Our target was subunit D of formylmethanofuran dehydrogenase (FwdD-2), with this sequence: MAKSFILITGRTTKQGRTIHLGKQAKDYIDEVSALEMNPADMEALQVKEGDRVRLRTDHGSSVVRCKKGTVPPGLLFIAYGQFVNALVGPDTQGTGMPNTKGIEVEVEKDDSG

Our starting design was a helical minibinder of 84 residues: MTNEEKFRRMFERYLRNHSARAALEHLIMTVGMFADNDEDNAREYRRLYRRAKRLGKRYKNDPEKLREIFYETMEELLYIMFHQ

Folding the sequences together gives this model.
Amino acid sequence: MAKSFILITGRTTKQGRTIHLGKQAKDYIDEVSALEMNPADMEALQVKEGDRVRLRTDHGSSVVRCKKGTVPPGLLFIAYGQFVNALVGPDTQGTGMPNTKGIEVEVEKDDSG
Amino acid sequence: MTNEEKFRRMFERYLRNHSARAALEHLIMTVGMFADNDEDNAREYRRLYRRAKRLGKRYKNDPEKLREIFYETMEELLYIMFHQ
């Protein structure tokens, strides 16, 4: 069952170190596909570290892997990248950064994986 | 609705549905998340985090004072996020 969150995205220090390796390098992909969740929210969704979850907005969806984070309940964090790009709408006009501080998303466990 | 209004509504809803202590703690965690993940204003978020944590501890048994601290902290957080 899907649950609603506010997603925060931004540039991380590790992403800055790995982006020069190419946007398809494993370390870069791992960084931009890791969704930080509060442990209480992970328990409520019945997901564990490394499980896949689907994020959905009115503009699209993206499958990412969850990990425990220090984010508060109700909030999520993911580094800016291609997985967040799938969730933003044409209002961004390709800038990629218009709502780094508040994308409403629905989250559900992705049973395909 | 603006992103600032979305956050304000979320924090205020949390205060309505939980104790003042819990709502302030949730807000403090949010400040900490931005301190870790928004380098442009990291020093300002860290200063706010430390102050709010100290005040929350000092007034932990005073719900009315905790509510005041909640609103002061929320408004400063939103200012850093959207008006700096």

Every structure and every effect on binding described here was computed, and none was measured.

Consider the site first. Its middle was a hydrophobic patch, formed by the target's strand residues Ile6, Ile8, Leu75 and Phe77 and bordered by a loop running from Thr70 to Gly74. Around it lay polar target residues, including Glu36, Asn99, Lys101 and Glu104. The binder laid its first two helices across the patch, while the loop after helix 2 and the end of helix 4 reached target Lys101. Each variant was made from, and compared with, the best design so far, which we will call the incumbent.

Following T30M, the complex with the target was predicted to be less stable. In helix 2 of the binder, Thr30 had rested against target Leu75. With methionine there, the binder could not be placed reliably, so there were no new contacts to read. Perhaps the longer side chain lacked room. The starting design remained the incumbent.

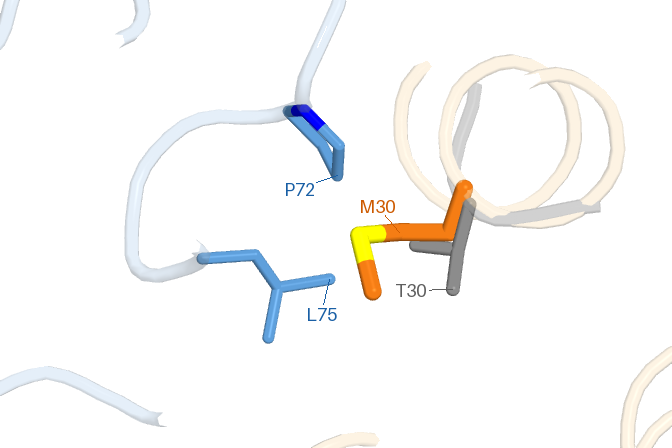
T30M is laid onto the earlier design's pose, with the old side chain gray, the new one orange, and target Pro72 and Leu75 blue. Each close-up shows one of several predicted models, with close polar atoms joined by dashes; the discussion ignores those that don't recur across predictions.

Computed affinity after M33R stood about level with that of the incumbent. Binder Met33, also in helix 2, had touched target Ile8 and Val71. Arginine instead formed a salt bridge with target Glu36 and leaned on Phe77, while binder Asn3 gained a hydrogen bond to the backbone of target Gly102. The gains may simply have offset the lost packing, and the substitution was not kept.

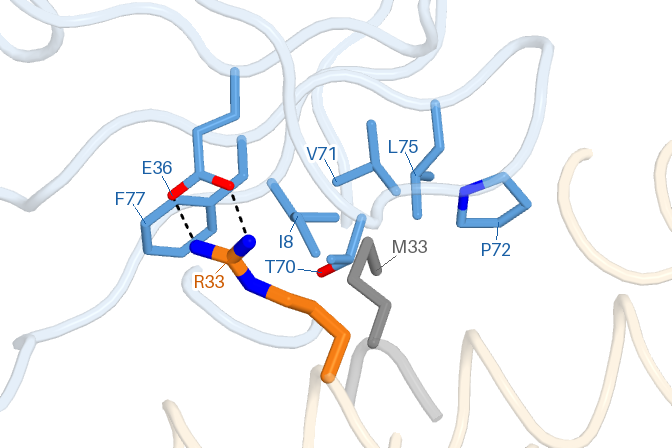
M33R is shown with target Ile8, Glu36, Val71 and Phe77.

E39T was predicted to be roughly neutral for binding the target. Glu39, in the binder loop after helix 2, had only grazed target Thr13, and threonine found no lasting partner. Binder Asn3 again picked up a hydrogen bond to the backbone of target Gly102, without evident benefit. Glutamate stayed.

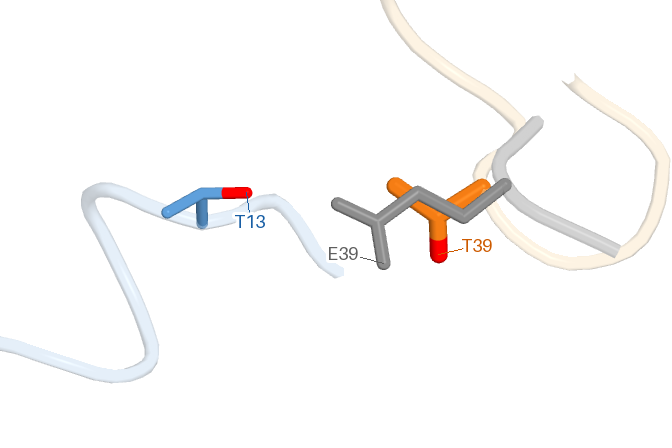
E39T is shown beside target Thr13.

Following T30F, modelled binding to the target was reduced. Where the binder's threonine had met target Leu75, phenylalanine left no trustworthy arrangement of the complex. A flexible replacement and an aromatic one had now both lost, which suggested that their shared feature, greater size, was the trouble. Thr30 was retained.

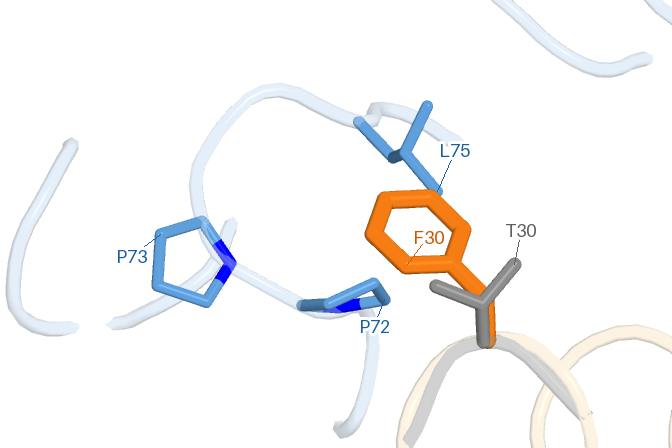
T30F is laid onto the earlier design's pose, near target Pro72, Pro73 and Leu75.

Now, when it came to K6R and F7L together, predicted binding got far better. Both positions lay in binder helix 1. Lys6 had rested on target Glu104; arginine kept that contact, reached Ile6 and hydrogen-bonded to the backbone of Gly102. Leu7 held target Ile6 and Ile8 as phenylalanine had, but touched Gly102 in place of Lys101. Nearby, binder Asn3 settled against target Lys101 and Gly102 and bonded to the backbone of Asn99.

A smaller hydrophobic residue may have let the helix sit more snugly, and arginine's long reach and hydrogen-bond donors may have suited the exposed backbone. Since they came together, neither could take the credit alone. This variant became the incumbent.

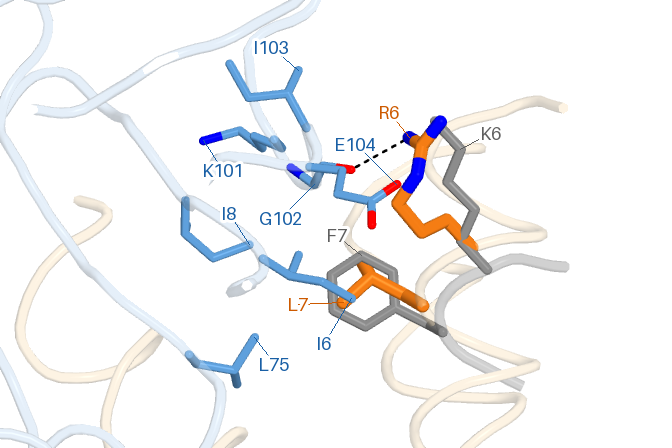
K6R and F7L are shown with target Ile6, Ile8, Lys101, Gly102 and Glu104.

Against the target, D36K made for a better predicted binder. Aspartate and lysine alike only brushed target Thr70 from helix 2, so direct contacts did not explain the gain. Elsewhere, binder Met81 gained packing against target Lys101, and binder Asn3 lost a hydrogen bond to target Asn99. Lysine generally suits a helix better than aspartate does, and the change of charge might also have helped. Lys36 was carried forward.

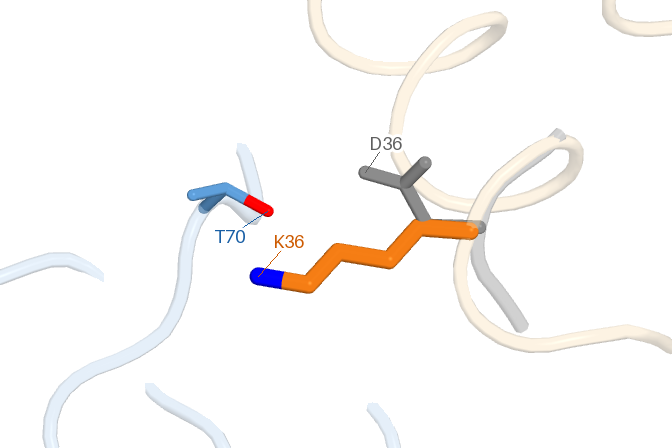
D36K is shown beside target Thr70.

Following N37R, the modelled complex was less stable. Binder Asn37, at the end of helix 2, had hydrogen-bonded to target Glu36 and lain against Phe77. Arginine kept the packing and turned the hydrogen bond into a salt bridge. Why would that lose? Possibly the ion pair did not repay the cost of ordering and desolvating a long, charged side chain. Asparagine stayed.

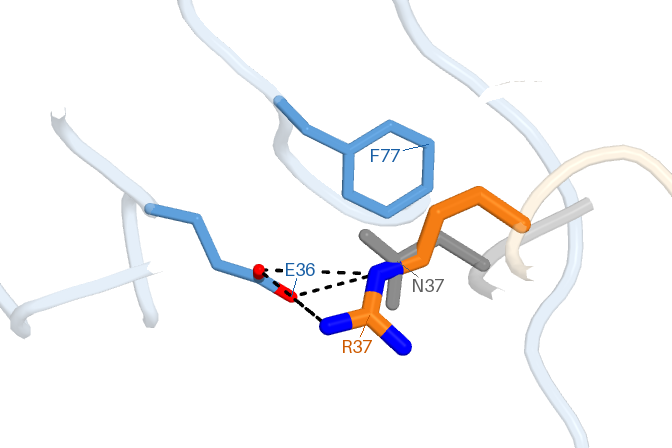
N37R is shown with target Glu36 and Phe77.

Predicted affinity after M29G and D38E stood far below that of the incumbent. In binder helix 2, Met29 had covered target Pro72, which glycine hardly reached. In the following loop, Glu38 preserved the salt bridge that Asp38 had made with target Lys101. Glycine was the natural suspect, since it removes packing and tends to loosen helices, but the longer acid could have contributed too. Both substitutions were dropped.

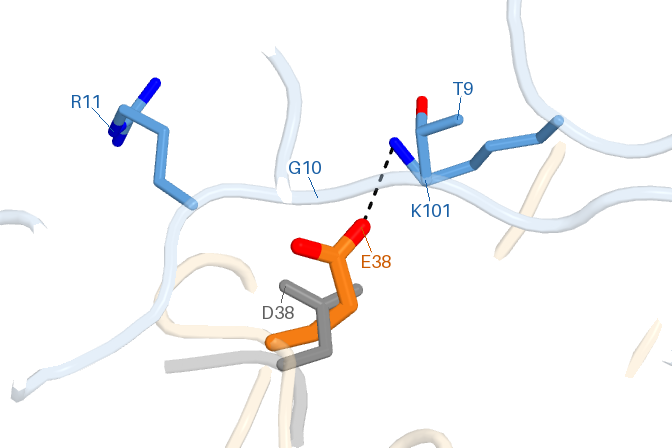
D38E is shown with target Thr9, Gly10, Arg11 and Lys101.

K36G was computed to be strongly detrimental to binding. Binder Lys36 had scarcely met target Thr70, and glycine made no persistent contact, so little changed at the interface itself. Helix stability offered a plausible reading: lysine favors a helix more than aspartate or glycine, and it had outranked both here. The incumbent kept Lys36.

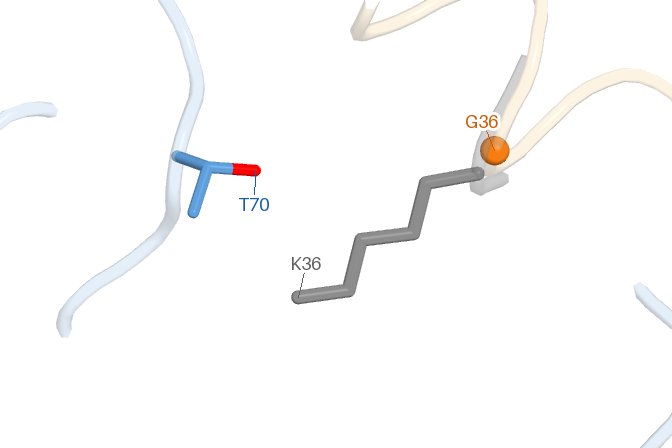
K36G is shown beside target Thr70.

Following M33R, this time on the incumbent carrying Arg6, Leu7 and Lys36, predicted binding was greatly reduced. Binder Met33 had been nestled among target Ile8, Val71 and Phe77, and the arginine variant had no dependable placement. The same substitution had been neutral in the starting design, so its cost apparently depended on the rest of the binder. It was set aside.

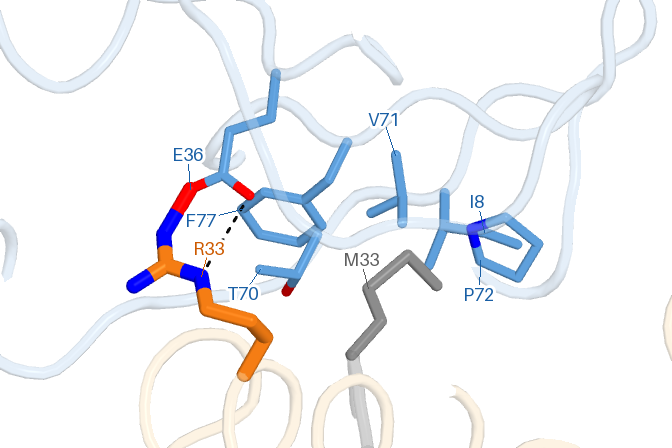
M33R is shown among target Ile8, Glu36, Val71 and Phe77.

When it came to L7Y, computed binding got worse. Binder Leu7 had contacted target Ile6, Ile8 and Gly102. Tyrosine kept Ile6 but exchanged the others for Leu75 and a hydrogen bond to the backbone of Lys101. Binder Met10, His26 and Met33 gained packing, yet Asn3 lost its hold on target Lys101 and Gly102. The large ring may have displaced the start of helix 1. Leucine stayed.

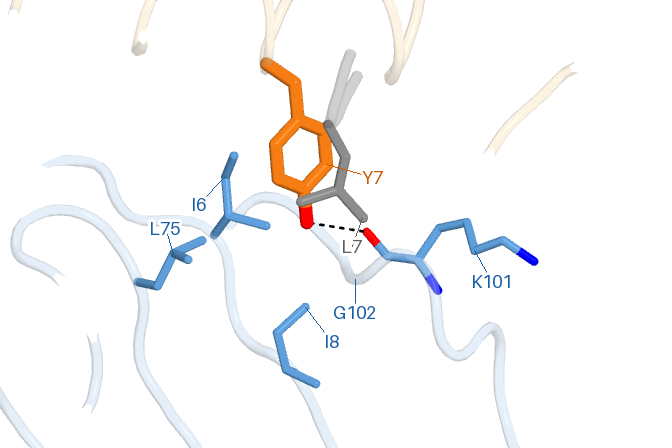
L7Y is shown with target Ile6, Ile8, Leu75, Lys101 and Gly102.

Against the target, M33L made for an essentially unchanged binder in the predictions. Leucine met target Ile8, Val71 and Phe77 just as methionine had, although binder Met81 slipped away from target Lys101. One nonpolar side chain seemed able to stand in for another here, and with no clear gain the incumbent stood.

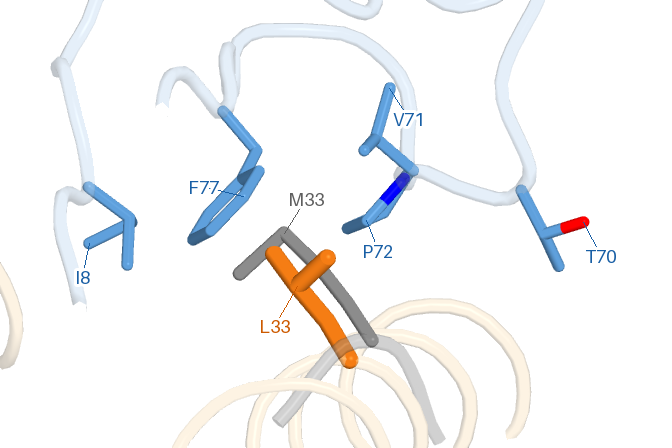
M33L is shown with target Ile8, Val71 and Phe77.

Following F34V, the complex was predicted to be more stable. In binder helix 2, Phe34 had pressed on target Ile8 and Lys101, whereas valine only skimmed Ile8. The new contacts appeared elsewhere: binder Asn3 reached target Ile103, and binder Phe82 came against target Lys101. Removing the ring may have let the surrounding parts of the binder seat themselves better. This variant became the incumbent.

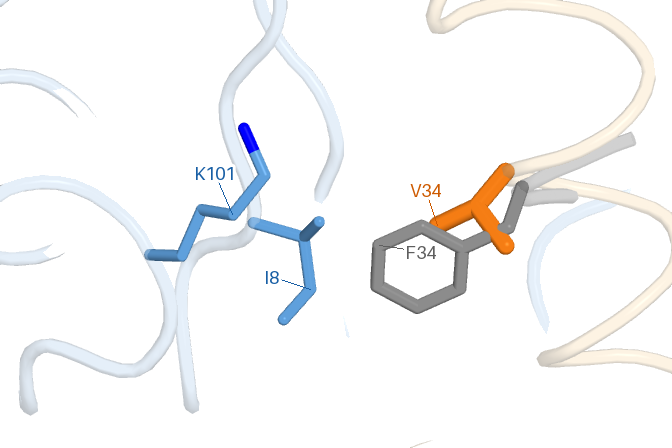
F34V is shown with target Ile8 and Lys101.

Modelled affinity after M33R, now beside Val34, stood below that of the incumbent. Arginine formed a salt bridge with target Glu36 and kept Val71 and Phe77, but gave up Ile8. Binder Val34 gained target Ile8 and Phe77, binder Asn37 moved from target Phe77 to Thr9, and binder Glu39 lost its backbone hydrogen bond with target Arg11. Accommodating the charge seemed to cost more than the bridge returned, and Met33 remained.

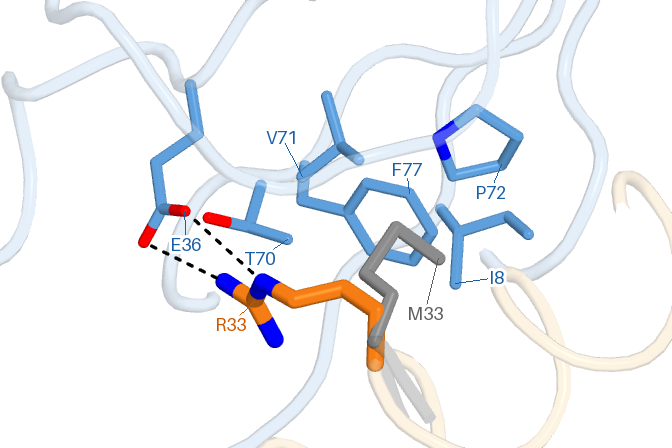
M33R is shown near target Ile8, Glu36, Val71 and Phe77.

D38Y was predicted to be severely detrimental to binding. Binder Asp38 had touched target Gly10 and paired with Lys101. Tyrosine spread over target Ile8, Thr9, Gly10, Phe77 and Lys101 and bonded to the backbone of Thr9. Binder Asn3 and Met81 gained hydrogen bonds too, though Asn3 left target Ile103. The salt bridge, however, was gone, and the added contact probably could not replace a negative charge beside that lysine. Aspartate stayed.

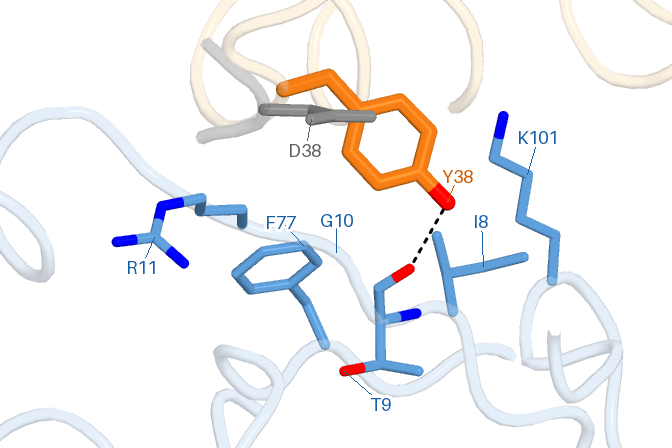
D38Y is shown with target Ile8, Thr9, Gly10, Phe77 and Lys101.

Following M33V, computed binding was practically unaltered. Valine held target Val71 and Phe77 but fell short of Ile8, and binder Asn3, Leu7 and Met29 each shed some packing. That these losses cost so little suggested that nonpolar character mattered more than length at binder position 33. The incumbent was retained.

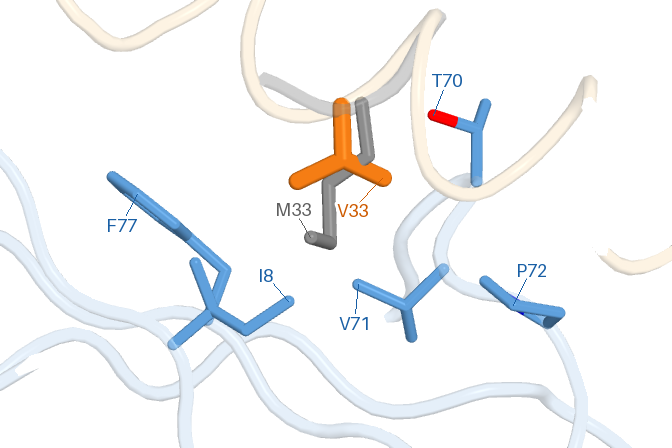
M33V is shown with target Ile8, Val71 and Phe77.

Now, when it came to H26Y, predicted binding stayed about where it was. His26, in binder helix 2, had lain on target Pro72 and hydrogen-bonded to the backbone of Pro73. Tyrosine did both and added packing with Pro73, while binder Met33 and Glu39 gained contacts and Leu7 and Met29 lost some. Either polar ring appeared to suit these prolines, and histidine was kept.

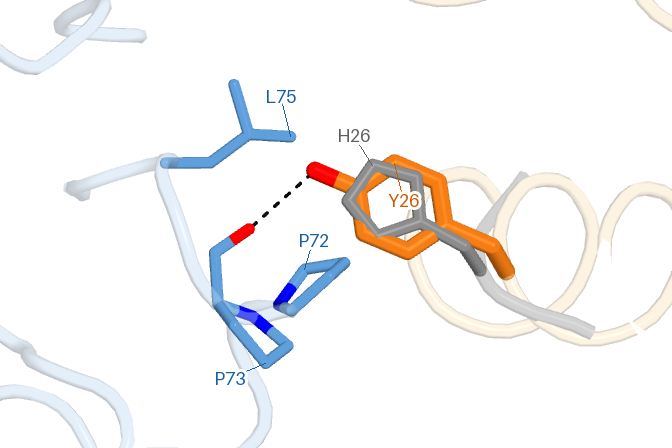
H26Y is shown with target Pro72, Pro73 and Leu75.

Against the target, E39T on this incumbent made for a binder of much the same expected strength. Binder Glu39 had shared a backbone-to-backbone hydrogen bond with target Arg11. Threonine preserved it, added a side-chain bond to that backbone and touched target Thr12 and Thr13, while binder Asn3 lost target Ile103. As before, the choice of side chain here seemed to matter little, and the substitution was not adopted.

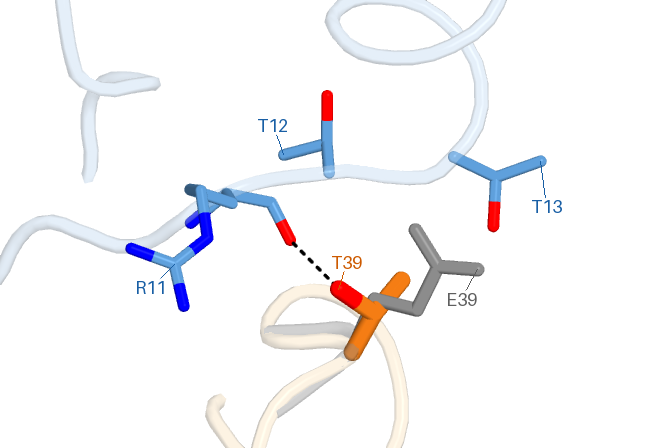
E39T is shown with target Arg11, Thr12 and Thr13.

The best design overall therefore carried K6R, F7L, F34V and D36K. It had a confidently modelled interface and ranked far above the start in predicted binding. Its sequence was: MTNEERLRRMFERYLRNHSARAALEHLIMTVGMVAKNDEDNAREYRRLYRRAKRLGKRYKNDPEKLREIFYETMEELLYIMFHQ

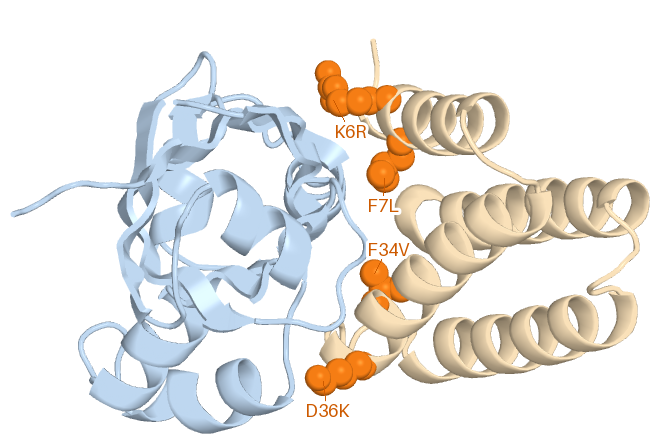
The whole final complex is shown with the target pale blue, the binder pale orange, and the side chains from K6R, F7L, F34V and D36K as orange spheres.

So what did this target want from a binder? Over its hydrophobic patch and the adjoining loop, the predictions favored nonpolar side chains of moderate size: binder Leu7 and Met10 across target Ile6, Ile8 and Leu75, binder Met29 along target Thr70 to Pro72, and methionine, leucine or valine at binder position 33 against target Val71 and Phe77. They favored small residues at binder positions 30 and 34, namely threonine and valine, and accepted histidine or tyrosine at 26 beside the target's prolines.

Around the rim, the favored design set binder Asn3 and Arg6 against the target backbone between Asn99 and Gly102, although Arg6 was only ever introduced together with Leu7. It met target Lys101 with the negative charge of binder Asp38, supported by packing from Met81 and Phe82. The predictions also preferred asparagine to arginine at binder position 37 and a helix-friendly lysine at 36, even with almost no contact there, while position 39 took glutamate or threonine equally well.

They argued against bulk at binder positions 30 and 34, tyrosine at 7 or 38, arginine at 33 in the improved designs, and glycine in helix 2, clearly at 36 and possibly at 29. On this surface, an added salt bridge or a wider spread of contacts was no guarantee of better predicted binding.